Side-chain substitutions in a nanobody against the phosphocarrier protein HPr

The starting design was a 121-residue nanobody (VHH) that sat against helices and neighbouring loops of the phosphocarrier protein HPr from the Terrabacteria group, using all three CDRs and a little of its framework. All structures and binding changes here were predicted by computation, and none was checked by measurement.

Target sequence: MEKEFIIANEKGLHARPATLLVSIASKFDCNITVTYDGVTVDLKSIMNVLSLGLKRGSLITIRTDGVDEVAALKKISENIVNFNLR

Starting nanobody: EVQLVESGGGLVQPGRSLTLSCAASGFNFSGYDMTWYRQAPGKQRELVAFIMPGITFYADSVKGRFTISRDNAKNSIYLQMNSLRPEDTALYYCAAEAYDDSRPDSEFYYWGQGTQVTVSS

This is the structural model for those sequences.
């Protein structure tokens, strides 16, 4: 499964929210990736996520693939939506 | 005046150890998460290690060899670098990132100027 998001926070997906997102992703068994500007990294890897440098306006694609892919994408989507309201 | 001042760099032989220090002043140190970066000539800047309360992270290339630590009483972070390799040669610098994202941009990120580490026979 996959879904697109735009990062809306003025500071981007900085360290604290990135760590929370990665910790949420890490609770699921499925493969979870984030793609930005043609670069795809494991959403369970905080150092790779931080290295993307996601800023306000960044268009990202979250992809989940595995047994719990629906639950994973739902929980990740809720987290990103809540972060974007800040 | 806000400052992040790195020290402890130098020229060392492969397999040796170094400890880098980063001393912070001019801001509320306890309100910031801290990172070590490095940049070699002609290469992109690389995240090396990151520290927040109760949690440390390392780049795969340094995991098991480098240790980040933090001393709030001294407003400092450290990078213990063991088993140094020629590919660790770089300008190493620290950065501070506020965990309160309501801060203006001028108070959200701070950067040091760096200390050179050269690992060569």
């Amino acid at each position: 499964m996959e879904k697109e998001f735009i990062i809306a926070n003025e500071k981007g997906l900085h360290a604290r929210p990135a760590t929370l997102l990665v910790s949420i992703a890490s609770k699921f068994d499925c493969n979870i990736t984030v793609t930005y500007d043609g670069v795809t990294v494991d959403l369970k890897s905080i150092m790779n996520v931080l290295s993307l440098g996601l800023k306000r306006g960044s268009l990202i694609t979250i992809r989940t693939d595995g047994v719990d892919e629906v639950a994973a994408l739902k929980k990740i989507s809720e987290n990103i939506v809540n972060f974007n309201l800040r | 005046e806000v400052q992040l001042v790195e020290s402890g760099g130098g020229l060392v032989q492969p397999g040796r150890s170094l400890t880098l220090s980063c001393a912070a002043s001019g801001f509320n140190f306890s309100g910031y998460d801290m990172t070590w970066y490095r940049q070699a000539p002609g290469k992109q800047r690389e995240l090396v290690a990151f520290i927040m309360p109760g949690i440390t992270f390392y780049a795969d290339s340094v995991k098991g060899r480098f240790t980040i630590s933090r001393d709030n009483a001294k407003n400092s972070i450290y990078l213990q670098m063991n088993s140094l390799r020629p590919e660790d040669t770089a300008l190493y610098y620290c950065a501070a990132e506020a965990y309160d994202d309501s801060r203006p941009d001028s108070e959200f990120y701070y950067w040091g100027q760096g200390t050179q580490v050269t690992v060569s026979s």

Residues are numbered sequentially along each chain, not by an antibody scheme. On the nanobody, D33 in CDR1 formed a salt bridge with HPr R16, and framework L47 lay against HPr M47 and L50. In CDR2, F50 covered HPr A15, M52 met HPr R16 and T19, and F57 rested on HPr T19, I46 and M47.

CDR3 supplied the rest. E97 hydrogen-bonded to the backbone of HPr A15, Y99 leaned on HPr R16, and D101 reached HPr N9, K11, H14 and R86. Nanobody R103, D105 and F108 gathered around HPr K11, with F108 also touching HPr H14. Each variant was made from the best design so far, called the reference, and compared with it.

Predicted engagement of HPr by the R103L variant stayed about the same. This CDR3 residue hydrogen-bonded to HPr K11 through the backbone, and leucine kept that bond, which suggests that the arginine side chain contributed little. Nanobody Y99 also picked up a hydrogen bond to HPr R16, with no evident benefit. The starting design remained the reference.

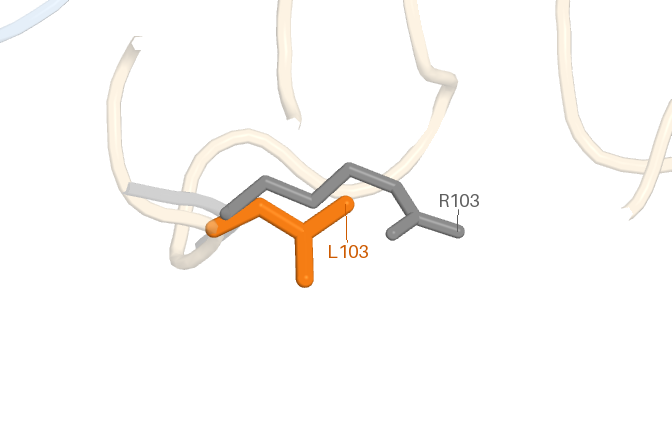
R103L is shown with the old side chain in gray and the new one in orange, and no target residue (blue in these close-ups) is near enough to be drawn. Here and below, any dashes link polar atoms that lie close in one sampled model; the text counts only contacts that most of the models share.

The model said that D33F/D105W greatly weakened the interface. D33 in CDR1 had paired with HPr R16, and D105 in CDR3 with HPr K11, and neither aromatic replacement could form a salt bridge. The variant could not be placed reliably on the target, so its new contacts were unknown. Losing the charge pairs was a plausible cause, though the two substitutions could not be judged separately.

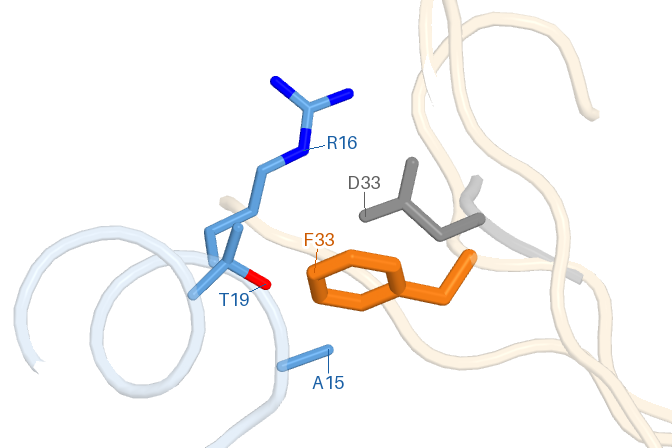
D33F is shown with HPr A15, R16 and T19, with the variant laid onto the earlier design's pose.

For the Y99M variant, binding was expected to hold roughly steady. Tyrosine at this CDR3 position had lain against HPr R16, and methionine did likewise. A flexible, nonpolar chain can follow the long side chain of an arginine, so the ring appeared dispensable. The substitution was not carried forward at this point.

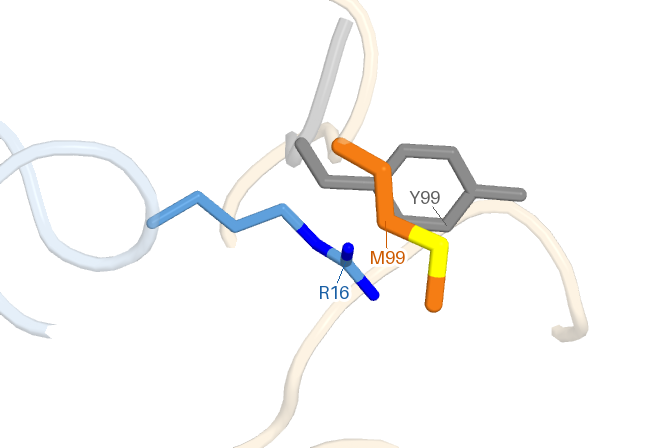
Y99M is shown beside HPr R16.

With M52N/Y99D, the predicted direction of binding was downward. M52 in CDR2 had covered HPr R16 and T19, while Y99 in CDR3 also flanked that arginine. Both replacements were shorter and more polar, and may have given up more packing than a negative charge near R16 could repay. With no dependable pose for the variant, that reading remained tentative, and the pair was dropped.

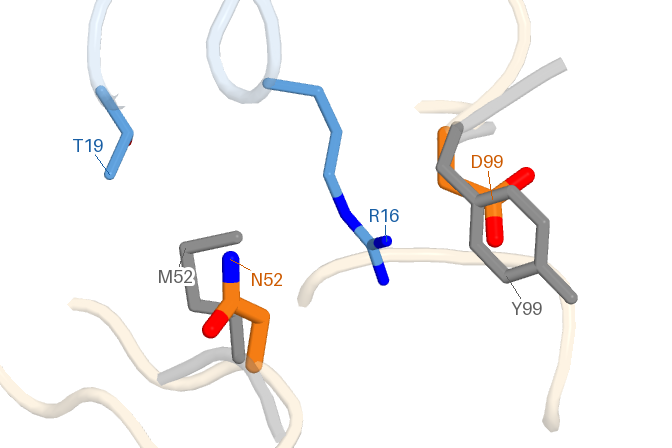
M52N/Y99D is shown with HPr R16 and T19, overlaid on the earlier design's pose.

Modelled engagement by the F108D/Y109D variant fell sharply. In CDR3, F108 had packed against HPr K11 and H14, which its neighbour Y109 only grazed. Aspartates might look attractive beside a lysine, but they lack the broad surface that a ring offers to a histidine or to a lysine's hydrocarbon stem. No trustworthy pose emerged, and this variant alone could not show which loss mattered more.

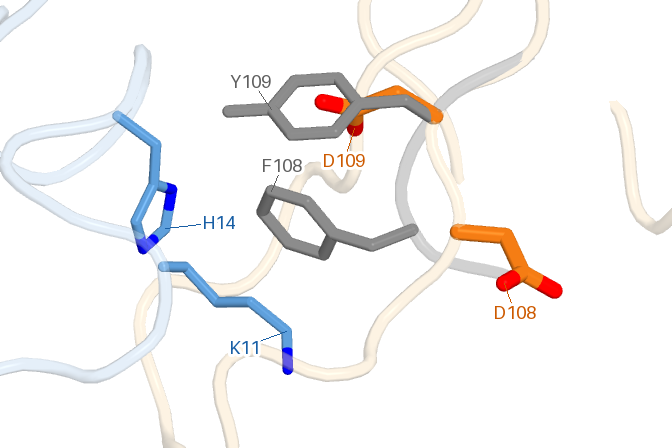
F108D/Y109D is shown with HPr K11 and H14, superimposed on the earlier design's pose.

According to the model, P53D strengthened the interface. Proline at this CDR2 position had hardly reached HPr R16, whereas aspartate formed a salt bridge with it, joining the one from nanobody D33. An arginine's guanidinium group can engage more than one carboxylate, so the added pairing probably explained the gain, although removing a proline may also have let the loop adjust. Nanobody F50 gained contact with HPr L50 as well. P53D became the reference.

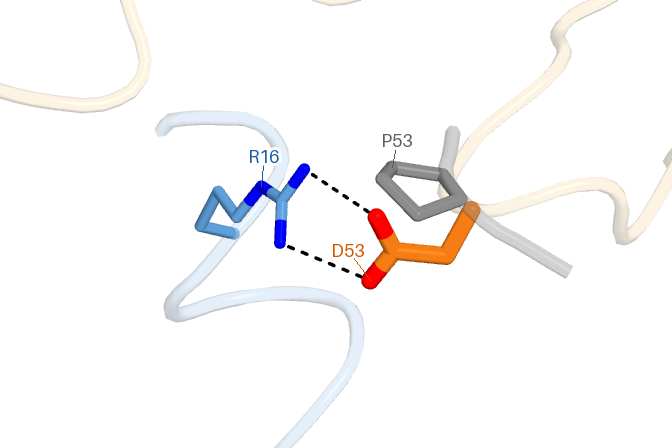
P53D is shown next to HPr R16.

For the F108D variant, predicted binding deteriorated severely. Nanobody Y109 was left alone this time, so replacing the ring that lay against HPr K11 and H14 was enough to do the damage. The model found no reliable placement for the variant, but lost packing was a reasonable explanation.

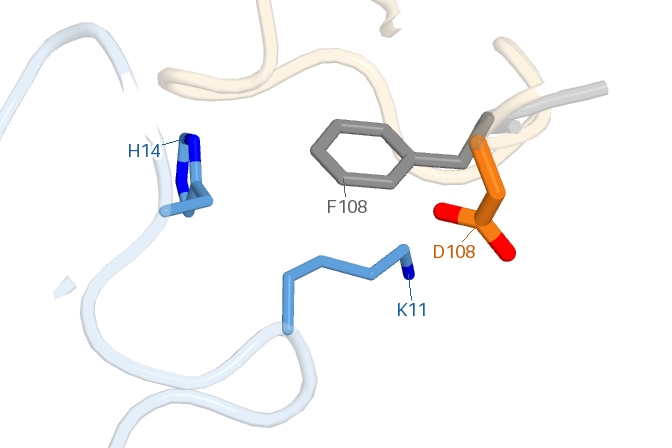
F108D is shown with HPr K11 and H14, with the variant set onto the earlier design's pose.

The computed direction for F108E was steeply downward too. Glutamate reaches one methylene farther than aspartate, yet this variant also lacked a credible pose. Taken together, the two acids suggested that the surface formed by HPr K11 and H14 needed a ring or similar bulk here more than a negative charge. The reference still carried only P53D.

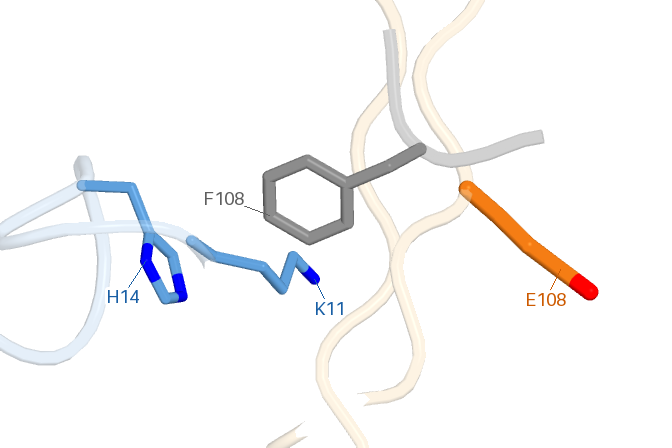
F108E is shown with HPr K11 and H14.

When Y99M was tried again, now on the P53D background, predicted engagement intensified. In this reference the tyrosine both touched and hydrogen-bonded to HPr R16. Methionine kept only the packing, and nanobody D101 lost its hydrogen bond to HPr N9, so the contacts did not explain the gain. Perhaps a flexible chain fitted better once nanobody D53 also held the arginine. A substitution that had been neutral earlier was thus kept, and the reference became P53D/Y99M.

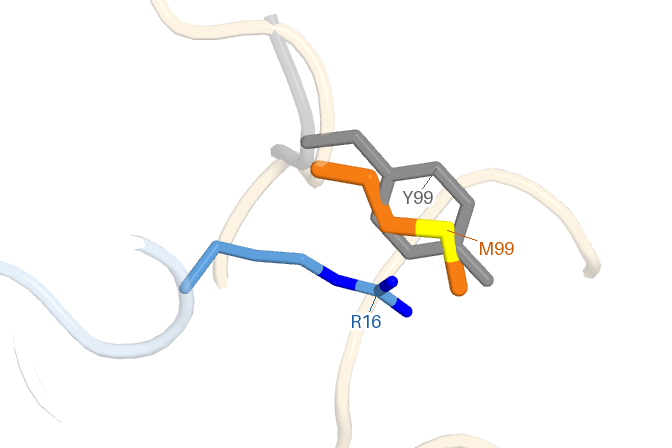
Y99M is shown alongside HPr R16.

The model indicated that F50M/I55R, both in CDR2, strengthened the interface. F50 had contacted HPr A15 and L50, and methionine retained only the contact with L50, a suitable partner for a nonpolar chain. I55 had made no lasting contact, and arginine merely brushed HPr T19. These small shifts offered no clear reason for the result, and neither substitution could take the credit alone. Both were kept, giving F50M/P53D/I55R/Y99M as the reference.

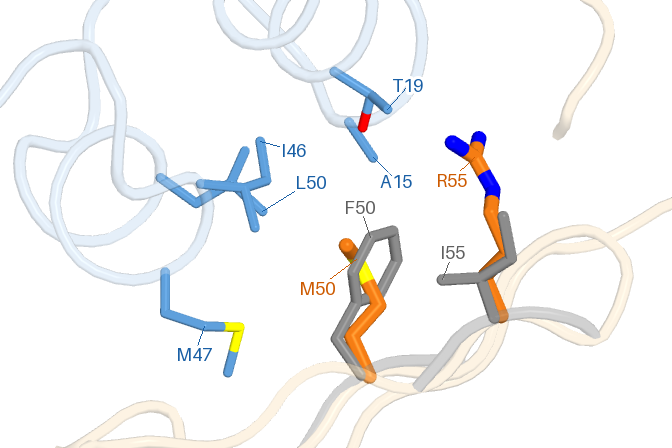
F50M/I55R is shown with HPr A15, T19, I46, M47 and L50.

For the R103A variant, computed binding was essentially unchanged. Alanine preserved the backbone hydrogen bond to HPr K11, as leucine had earlier. Such different side chains giving similar results implied that this CDR3 position worked mainly through its main chain. The reference kept its arginine.

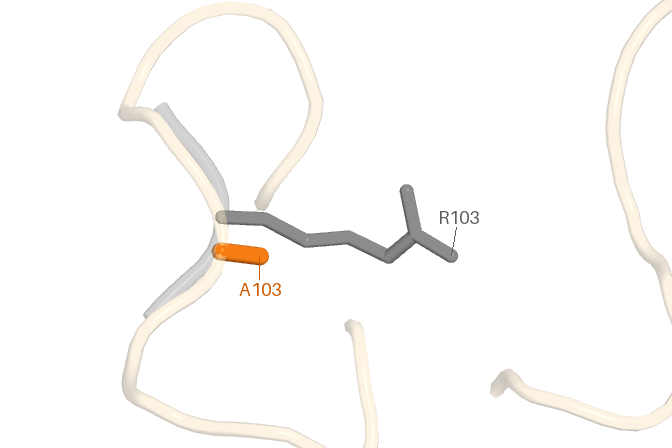
R103A is shown alone, with no target residue close enough to be drawn.

With F57Y/D101Y, predicted binding moved downward. Tyrosine at 57 in CDR2 lay on HPr I46 and M47 just as phenylalanine had. The larger change was in CDR3, where D101 had made a backbone hydrogen bond to HPr K11, a hydrogen bond to H14 and a salt bridge with R86. Tyrosine rested against HPr H14 and R86 but made none of those bonds. Their loss was the likelier cause, though a cost from the new hydroxyl at 57 could not be excluded. Neither substitution was kept.

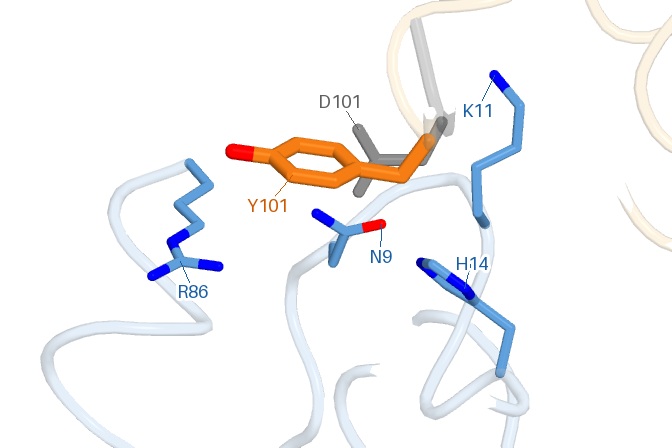
D101Y is shown among HPr N9, K11, H14 and R86.

Modelled engagement by the M99Q variant persisted at about the reference level. Glutamine is close to methionine in length and flexibility, and it lay along HPr R16 in its place. Position 99 therefore seemed to tolerate a polar tip, provided the side chain could still pack against the arginine. Methionine stayed in the reference.

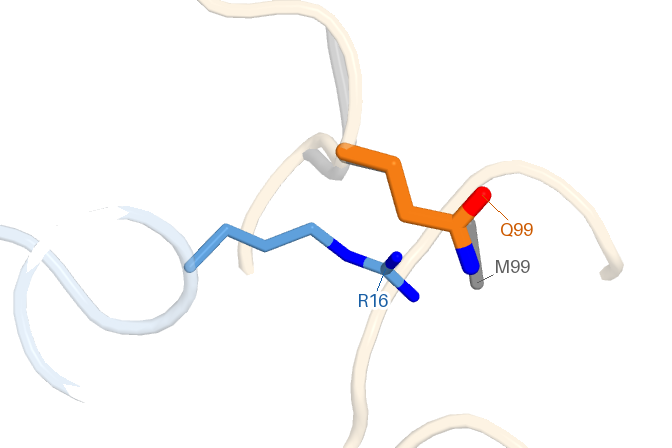
M99Q is shown with HPr R16.

In the model, D33Y/Y58V weakened the interface drastically. Tyrosine at 33 in CDR1 traded the salt bridge with HPr R16 for contact with A15, and nanobody M52 lost its packing against HPr A15, R16 and T19. Position 58 in CDR2 only skimmed HPr M47 with either side chain. This pointed to D33Y, whose bulk may have disturbed the neighbouring packing, but that substitution was never tested alone. The pair was discarded.

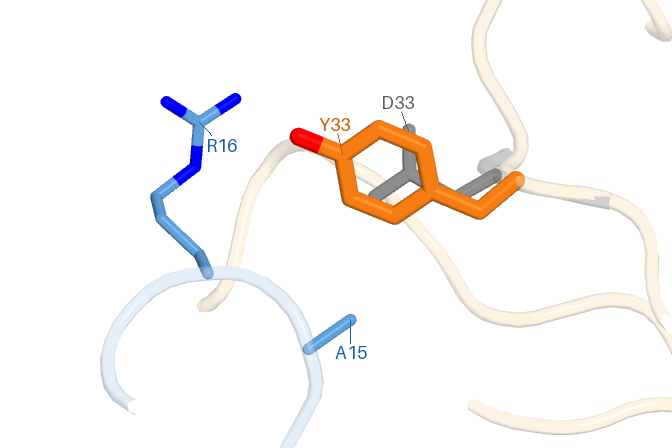
D33Y is shown beside HPr A15 and R16.

For the E97L variant, binding was predicted to deteriorate. Leucine at this CDR3 position still touched HPr A15, but the glutamate's hydrogen bond to the A15 backbone was gone. A carboxylate is a good acceptor for an exposed backbone NH, and leucine probably left that group covered but without a partner. Glutamate was retained.

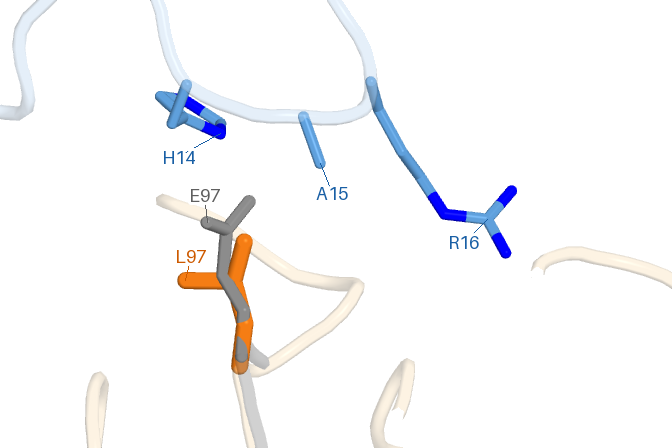
E97L is shown with HPr H14, A15 and R16.

D53R sent computed binding sharply downward. The new CDR2 arginine still made contact with HPr R16, but it put a positive charge next to another where there had been a salt bridge. Proline, aspartate and arginine at this one position told a consistent story, with the acid best, the neutral residue behind it and the base heavily penalized, most likely through repulsion. The reference kept D53.

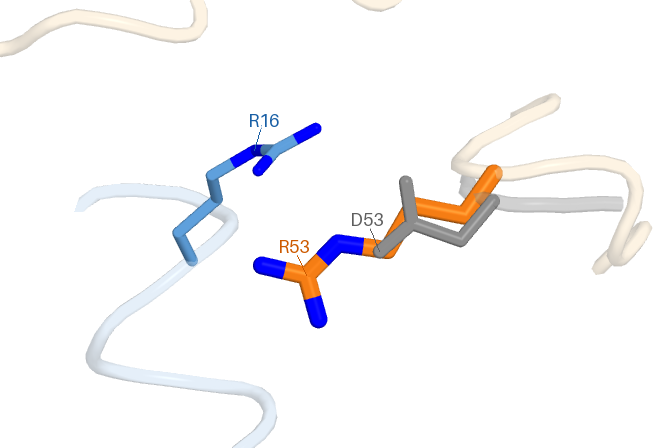
D53R is shown next to HPr R16.

Predicted engagement by the M52D variant waned dramatically. Methionine in CDR2 had spanned HPr A15, R16 and T19, while the short aspartate scarcely reached R16 and formed no salt bridge. New hydrogen bonds from nanobody E97 to HPr H14 and from nanobody D101 to HPr N9 did not compensate. Although an acid had helped next door at 53, position 52 apparently needed length and nonpolar surface, and methionine stayed.

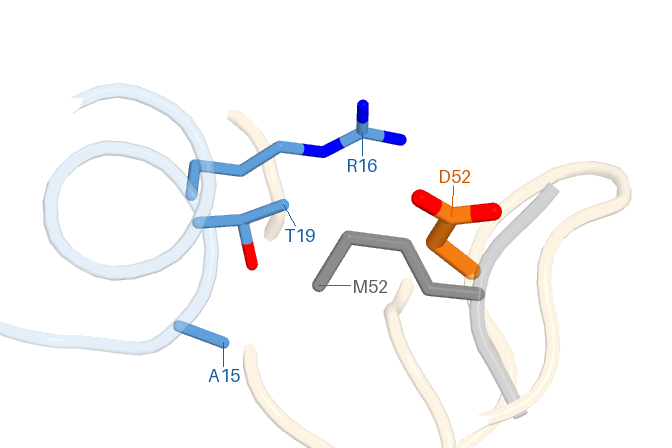
M52D is shown with HPr A15, R16 and T19.

The model said that Y58K/F108Y weakened the interface. Lysine at 58 in CDR2 remained at the fringe of HPr M47, and tyrosine at 108 in CDR3 kept a ring against HPr K11 and H14, so the contacts left the decline unexplained. Either the new charge or the added hydroxyl could have been responsible. The loss was smaller than with an acid at 108, consistent with the ring being useful, but the pair was not adopted.

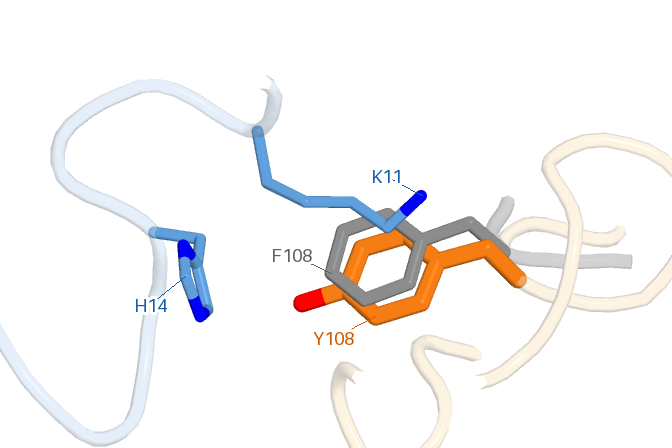
F108Y is shown against HPr K11 and H14.

The best design overall was F50M/P53D/I55R/Y99M. It had a confidently modelled interface and was predicted to bind far better than the starting nanobody.

Final nanobody: EVQLVESGGGLVQPGRSLTLSCAASGFNFSGYDMTWYRQAPGKQRELVAMIMDGRTFYADSVKGRFTISRDNAKNSIYLQMNSLRPEDTALYYCAAEAMDDSRPDSEFYYWGQGTQVTVSS

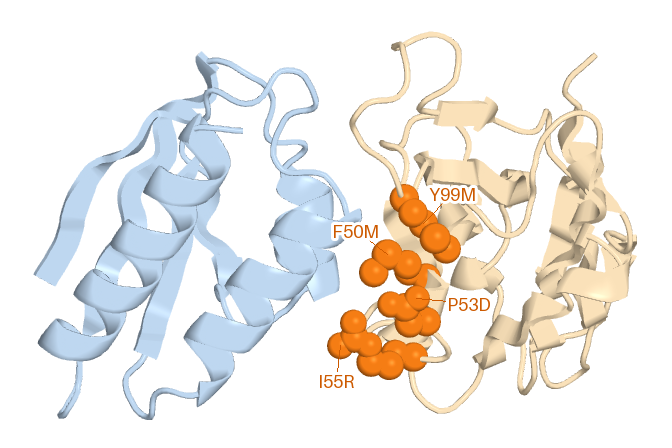
The whole final complex is shown with HPr in pale blue, the nanobody in pale orange and the side chains that differ from the start as orange spheres.

For this face of HPr, the predictions favored a binder that surrounded target R16 with both charge and packing. On the nanobody, that meant aspartates at 33 and 53 for the salt bridges, a long nonpolar residue such as methionine at 52, and a flexible chain such as methionine or glutamine at 99 once D53 was present. Nanobody L47, M50 and F57 covered the hydrophobic patch of HPr I46, M47 and L50, although their individual contributions were not isolated, and M50 arrived together with the peripheral R55.

Along CDR3, the predictions favored glutamate at 97 for the backbone of HPr A15, aspartate at 101 for HPr H14 and R86, and phenylalanine at 108 against HPr K11 and H14, with nanobody D105 paired to that lysine. Position 103 was permissive. The evidence for 33, 101 and 105 came only from double substitutions and was correspondingly less certain. The things to avoid were a positive charge at 53, aromatic or aliphatic replacements for the acids that made specific polar bonds, and acids at the packing positions 52 and 108, even with a positively charged target residue close by.